# Mutating a minibinder against a HEPN domain protein

The target is a HEPN domain-containing protein from Candidatus Woesearchaeota, or possibly one domain of it, and the binder has 90 residues.

Target sequence: MVSENSINSNSCIKKDIELLSASTVDDHIMKAYNYGFLLEAFSILNSIIEIYLKCIYTIEYGKNHLTCTPNVDKIWEKSYRHHTLIMDCLQKGFISNDLSDKLLEYNIKRIVFTHNLLKYWEYKRTDFEEQYHRGMNIKTEMEKKIKIHMKR

Starting design: MEKSDEEIEELLDELLEELSKEARRKFSEKVKDDDELDKKSAELFKSFSVKYPEFVEKNGIPLDVNHFIVVLSKFIKKQNKFIKEKRENN

Here is the predicted structure of the unmutated complex.
């Protein structure tokens, strides 16, 4: 039995290697950004923000033992519009108004950037860099909230 | 002290297996209604929330949100599988 992680870099091209893992995803985002692959970095970041929001939902739901919506498994298995997930968390009090405002503003730019690829030549690099940093700040804020729960 | 990514993931798989056995036992008997389902699910989440930080501290694993989320997501998936297998009360 040979672990693909223990194989030297000469074998890393094998198709069996995981695309991303918990151990590598943060480094991958930073490397993509630093190499100028802004769309890749942005795409992964957007997915992480969605996953973090689902995690916050699960944590806050578990604290209150609420039965107000379909069970938590639907949140994790369904593809949600980001706006819907943000508003549900806000309405349930799982996120602050400040965080929801940041998420909603960020989501508007996410939609524009990811759904209008044919118009990407109209955008400056600095527009993507600006939204990337906003998204990274949101990610950090959400991580702090999740880490508070992880400590107790 | 400095565990490789592979070692960390293997250790977290051990934790997940322990939590999965707990979930299997919790849902080994029929669940009569949605209130009992919610109560058992909440108890499992509380157990997860206590055991995860204890396990990572015990094994010298850095506190990392991405690892936490992966284990949580896998745990929820296994829990849902057991619930679906036992949802009928006949």
């Amino acid at each position: 039995m040979v672990s693909e992680n223990s194989i030297n870099s000469n074998s890393c091209i094998k198709k069996d290697i995981e695309l991303l893992s918990a151990s590598t995803v943060d480094d991958h985002i930073m490397k993509a950004y630093n190499y100028g692959f802004l769309l890749e970095a942005f795409s992964i970041l957007n997915s992480i923000i969605e996953i973090y929001l689902k995690c916050i939902y699960t944590i806050e739901y578990g604290k209150n033992h609420l039965t107000c919506t379909p069970n938590v498994d639907k949140i994790w298995e369904k593809s949600y519009r980001h706006h819907t997930l943000i508003m549900d968390c806000l309405q349930k009090g799982f996120i602050s108004n400040d965080l929801s405002d940041k998420l909603l503003e960020y989501n508007i730019k996410r939609i524009v950037f990811t759904h209008n690829l044919l118009k990407y030549w109209e955008y400056k690099r600095t527009d993507f860099e600006e939204q990337y940093h906003r998204g990274m700040n949101i990610k950090t804020e959400m991580e702090k909230k999740i880490k508070i729960h992880m400590k107790r | 002290m400095e565990k490789s990514d592979e070692e960390i993931e293997e250790l977290l798989d051990e934790l997940l297996e322990e939590l999965s056995k707990e979930a299997r036992r919790k849902f080994s008997e029929k669940v009569k209604d949605d209130d009992e389902l919610d109560k058992k699910s909440a108890e499992l989440f509380k157990s997860f929330s206590v055991k995860y930080p204890e396990f990572v501290e015990k094994n010298g694993i850095p506190l990392d949100v991405n690892h936490f989320i992966v284990v949580l997501s896998k745990f929820i998936k296994k829990q849902n599988k057991f619930i679906k297998e036992k949802r009928e009360n006949n």

The binder lays its third helix across the target's helices, with Val65, Asn66, Phe68 and Ile69 facing a surface that includes target Tyr52, Cys55 and Ile146. Its second helix rests Phe45 against target Thr58 and Ile59, and its first reaches the loop around target Ser23. Every structure and outcome here is computed, with nothing measured in an assay.

## 1. Pro53 to Lys and Leu63 to Phe

Changing Pro53 to Lys and Leu63 to Phe sends computed binding sharply down. In the loop before the third helix, Leu63 lies against target Met150 and Lys151, whereas Phe meets Lys147 and Met150. Lys53, in the second helix, presses closer to Met150 than Pro does. The binder shifts and loses its contacts with target His149. Crowding around Met150 is plausible, but neither mutation can be singled out.

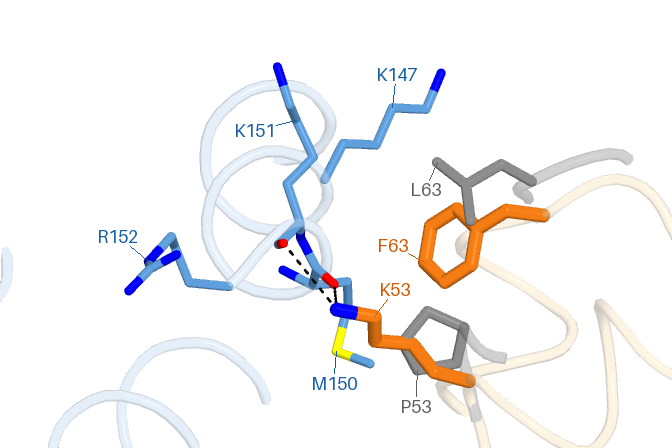
Leu63 to Phe and Pro53 to Lys near target Lys147, Met150 and Lys151, with old side chains gray, new ones orange and target residues blue. Dashes in these pictures mark polar contacts in a single prediction; a bond that most other predictions lack is treated as absent in the text.

## 2. Tyr52 to Arg and His67 to Leu

Binder Tyr52 to Arg with His67 to Leu is expected to reduce affinity. Arg52, in the second helix, gains a hydrogen bond to the backbone of target Met150. Leu67, in the third, cannot make histidine's hydrogen bond to target Ser23 and only grazes Ala22. Either change could be responsible.

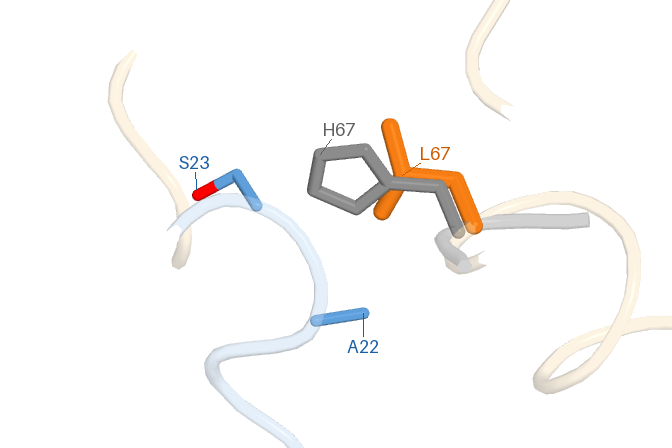
His67 to Leu beside target Ala22 and Ser23.

## 3. Asn66 to Ala

Asn66 to Ala is predicted to be very damaging. Asn66 nestles against target Ala22 and Val25 and hydrogen-bonds to Asp26 and Tyr52. Alanine's methyl group can make neither bond, and it ends up by target Leu20 and Ser21 as the binder moves. The amide probably holds the third helix in register.

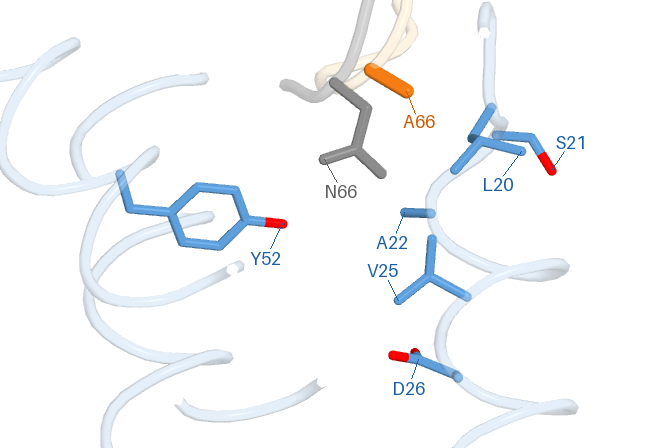
Asn66 to Ala near target Ala22, Val25, Asp26 and Tyr52.

## 4. Asp38 to Met

Asp38 to Met leaves computed binding about the same. In the second helix, Asp38 skims target Tyr61 and Thr67, and Met skims Thr67 and Cys68. Such glancing contact seems to offer a long hydrophobic chain little to grip.

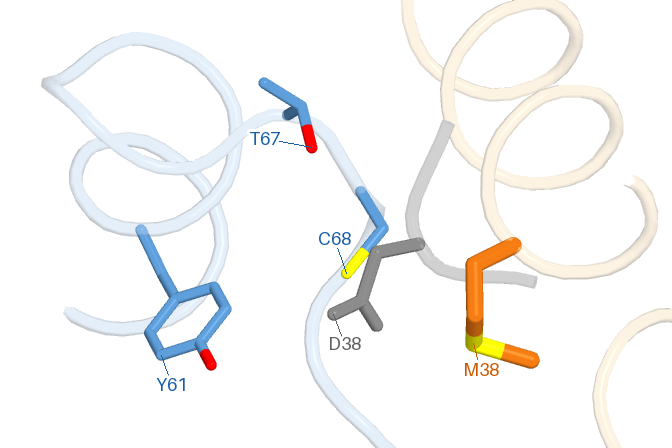
Asp38 to Met near target Tyr61, Thr67 and Cys68.

## 5. Glu6 to Gln and Val65 to Asp

With Glu6 to Gln and Val65 to Asp, computed binding falls steeply. No reliable bound arrangement emerges, so the new contacts are unknown. Glu6, in the first helix, has no lasting contact to lose, but Val65 sits among target Tyr52, Glu143, Ile146 and Lys147. Burying a carboxylate there, close to a glutamate, is the likelier cause.

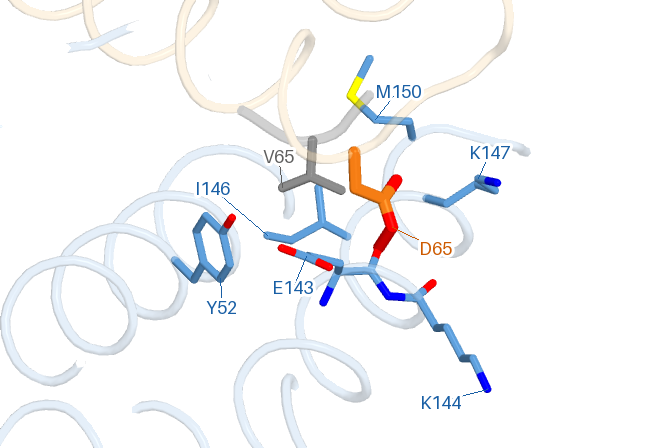
Val65 to Asp with target Tyr52, Glu143, Ile146 and Lys147.

## 6. Phe45 to Arg and Phe68 to Met

The combination of Phe45 to Arg and Phe68 to Met is predicted to be damaging. Arg45 leaves the patch formed by target Thr58, Ile59, Gly62 and His149 for Val72 and a salt bridge with Asp73. Met68 keeps target Cys55 and Met150 but loses Ile146. The new charge pair apparently cannot make up for the lost aromatic packing.

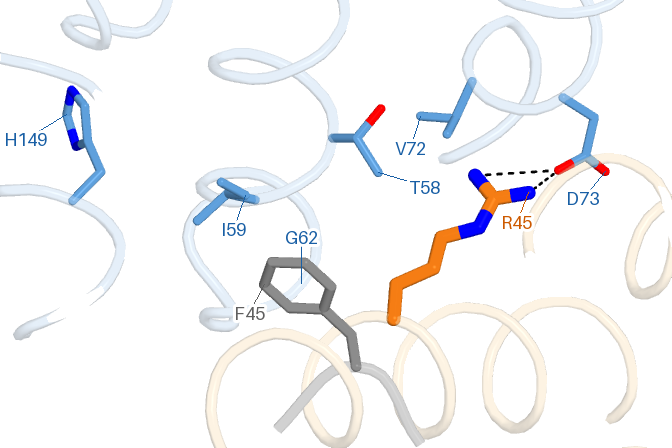
Phe45 to Arg with target Thr58, Ile59, Val72 and Asp73.

## 7. Ile69 to Phe

Ile69 to Phe is expected to reduce affinity greatly. Ile69 fits among target Ile51, Tyr52, Cys55 and Trp76. The ring loses Tyr52, neighboring binder Phe68 comes off Cys55, and the second helix lets go of target His149. Phenylalanine is hydrophobic too, so its size or shape is probably the problem.

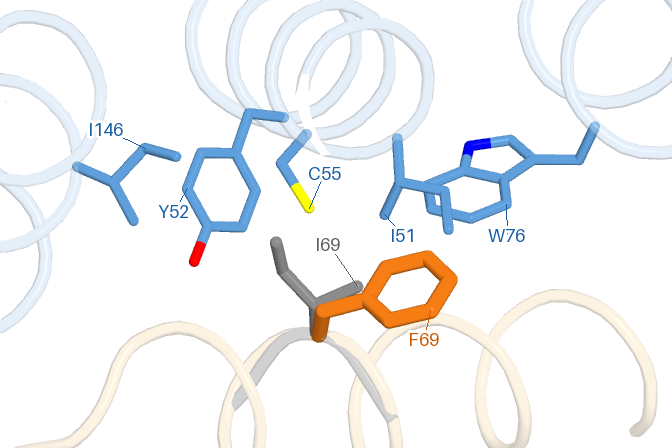
Ile69 to Phe among target Ile51, Tyr52, Cys55 and Trp76.

## 8. Asp5 to Asn and His67 to Asn

Asp5 to Asn together with His67 to Asn is predicted to be tolerated. Asn5, in the first helix, still leans on target Ser23, while Asn67 only brushes Ala22 and Ser23. Histidine's hydrogen bond thus looks dispensable, and its loss alone is unlikely to explain mutant 2.

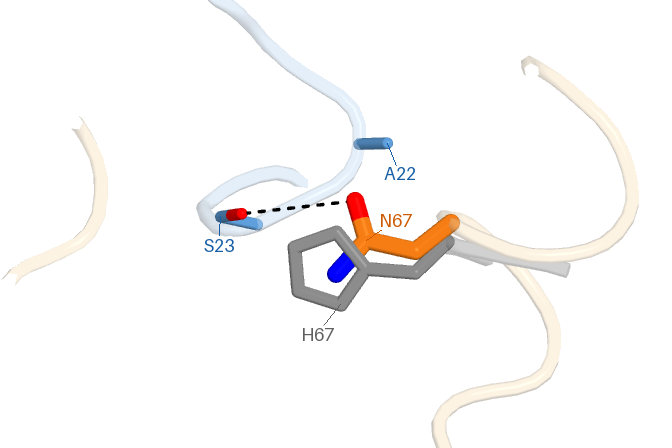
His67 to Asn beside target Ala22 and Ser23.

## 9. Ile76 to Phe

Computed binding holds steady when binder Ile76 becomes Phe. The ring keeps target Trp76 and trades Asp73 for Thr58 and Val72. Farther along the third helix than position 69, there seems to be room for an aromatic side chain, though no reward.

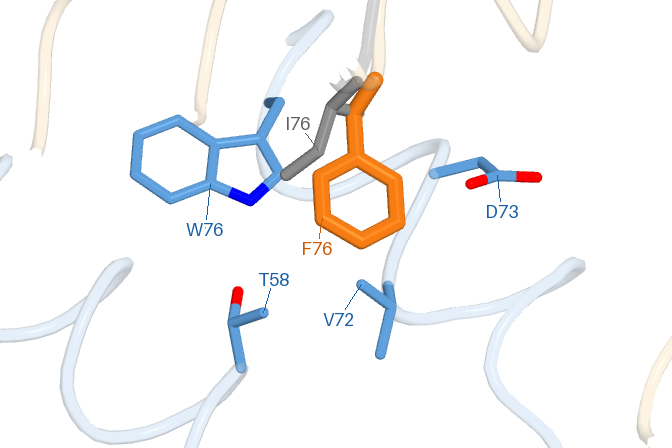
Binder Ile76 to Phe near target Thr58, Val72, Asp73 and Trp76.

## 10. Ser73 to Arg

Binder Ser73 to Arg is expected to have little effect on affinity. Arginine preserves the contact with target Trp76 and adds a salt bridge to Glu77. Water may compete for these charges, leaving little net gain.

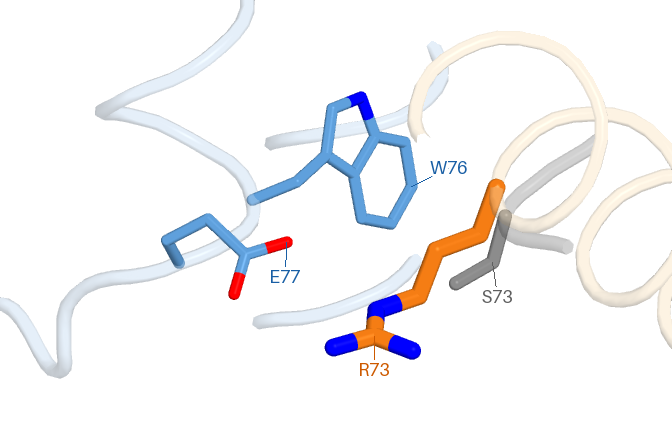
Ser73 to Arg beside target Trp76 and Glu77.

## 11. Glu6 to Gln and Phe45 to Met

Pairing Glu6 to Gln with Phe45 to Met is predicted to be tolerated. Gln6 stays clear of the target, and Met45 retains only target Thr58 from the old patch. Position 45 apparently needs no ring, and the harmless showing of Gln6 points further to Asp65 in mutant 5.

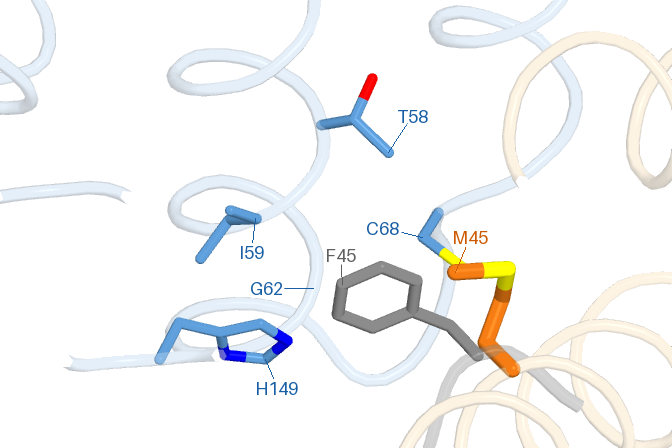
Phe45 to Met near target Thr58, Ile59, Gly62 and His149.

## 12. Val65 to Ile

Val65 to Ile brings computed binding down. Isoleucine keeps target Tyr52, Glu143 and Ile146 but exchanges Lys147 for Met150. That a single added carbon matters suggests a site closely fitted to valine.

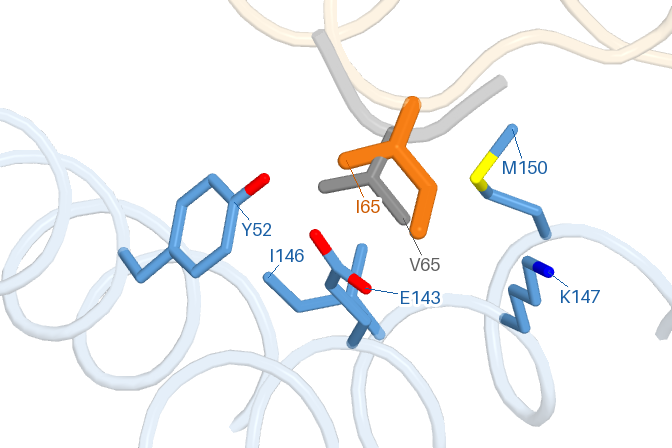
Val65 to Ile among target Tyr52, Glu143, Ile146, Lys147 and Met150.

## 13. Glu6 to Thr and Glu9 to His

Glu6 to Thr and Glu9 to His leave predicted affinity essentially unchanged. Thr6 makes no lasting contact. His9 removes a negative charge near target Glu18 but gives up a hydrogen bond to Ser23, while binder Asp5 gains one. These effects may cancel, or the first helix may simply matter little.

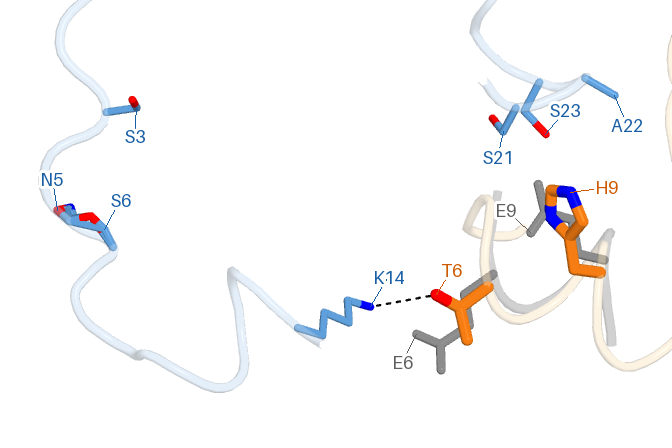
Glu9 to His and Glu6 to Thr with target Ser21, Ala22 and Ser23.

## 14. Phe68 to Met and Ile76 to Phe

Phe68 to Met alongside Ile76 to Phe is expected to reduce affinity. Met68 holds target Met150 but loses Cys55 and Ile146, while Phe76 sits as in mutant 9. Since that mutation is neutral alone, losing the ring at 68 is the probable cause, and it may also account for mutant 6.

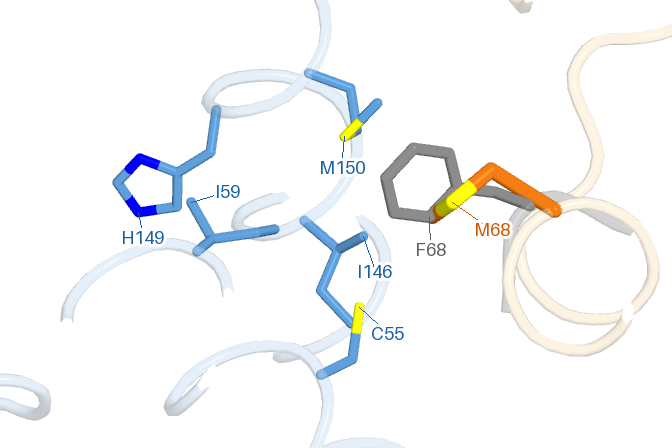
Phe68 to Met near target Cys55, Ile146 and Met150.

## 15. Asp38 to Pro and Ile83 to Val

With Asp38 to Pro and Ile83 to Val, computed binding goes up. Pro38 only skims target Thr67, and position 83, in the third helix, has no lasting target contact with either side chain. Binder Ile76 gains target Val72, but the contacts do not really explain the result or separate the mutations. Both carry forward, making this the best design so far.

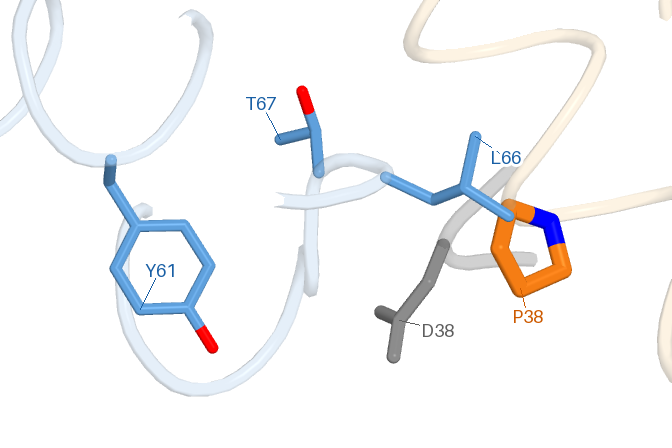
Asp38 to Pro near target Tyr61, Leu66 and Thr67.

## 16. Phe45 to Ile

Phe45 to Ile, added to the best design so far, is predicted to be advantageous and is kept. Isoleucine retains target Thr58 and Gly62 and swaps Ile59 and His149 for Val72. Binder Pro38 now reaches target Asn71, Ala42 meets Tyr61, and Phe68 picks up Ile59. The compact, branched chain may let the second helix settle closer. Binder Ser49 loses its hydrogen bond to target His149, so that bond appears unnecessary.

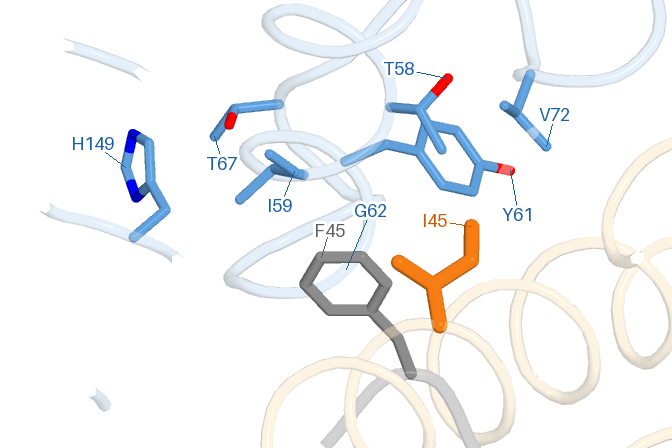
Phe45 to Ile with target Thr58, Ile59, Gly62, Val72 and His149.

## What the target wants

The best design overall carries Asp38 to Pro, Phe45 to Ile and Ile83 to Val. Its interface is confidently modelled, and its predicted binding is far stronger than the starting design's.

Final design: MEKSDEEIEELLDELLEELSKEARRKFSEKVKDDDELPKKSAELIKSFSVKYPEFVEKNGIPLDVNHFIVVLSKFIKKQNKFVKEKRENN

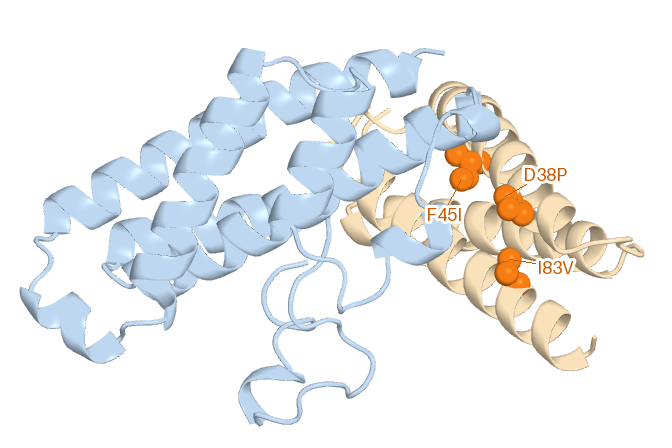
The final complex, with the target pale blue, the binder pale orange and the changed side chains as orange spheres.

The predictions favor an interface built on the binder's third helix. It needs a small hydrophobic Val65 against target Tyr52 and Ile146, Asn66 hydrogen-bonding to target Asp26 and Tyr52, an aromatic Phe68 against target Ile146 and Met150, and an aliphatic Ile69 by target Cys55. In the second helix they favor Ile45 against target Thr58, Gly62 and Val72, with Pro38 and the third helix's Val83 supported only as a pair.

They argue against charge or extra bulk at binder position 65, removing the amide at 66, methionine at 68, a ring at 69, and enlarging 53 and 63 together. The first helix and positions 73 and 76 tolerate the changes tried, and an added salt bridge brings no predicted gain in itself.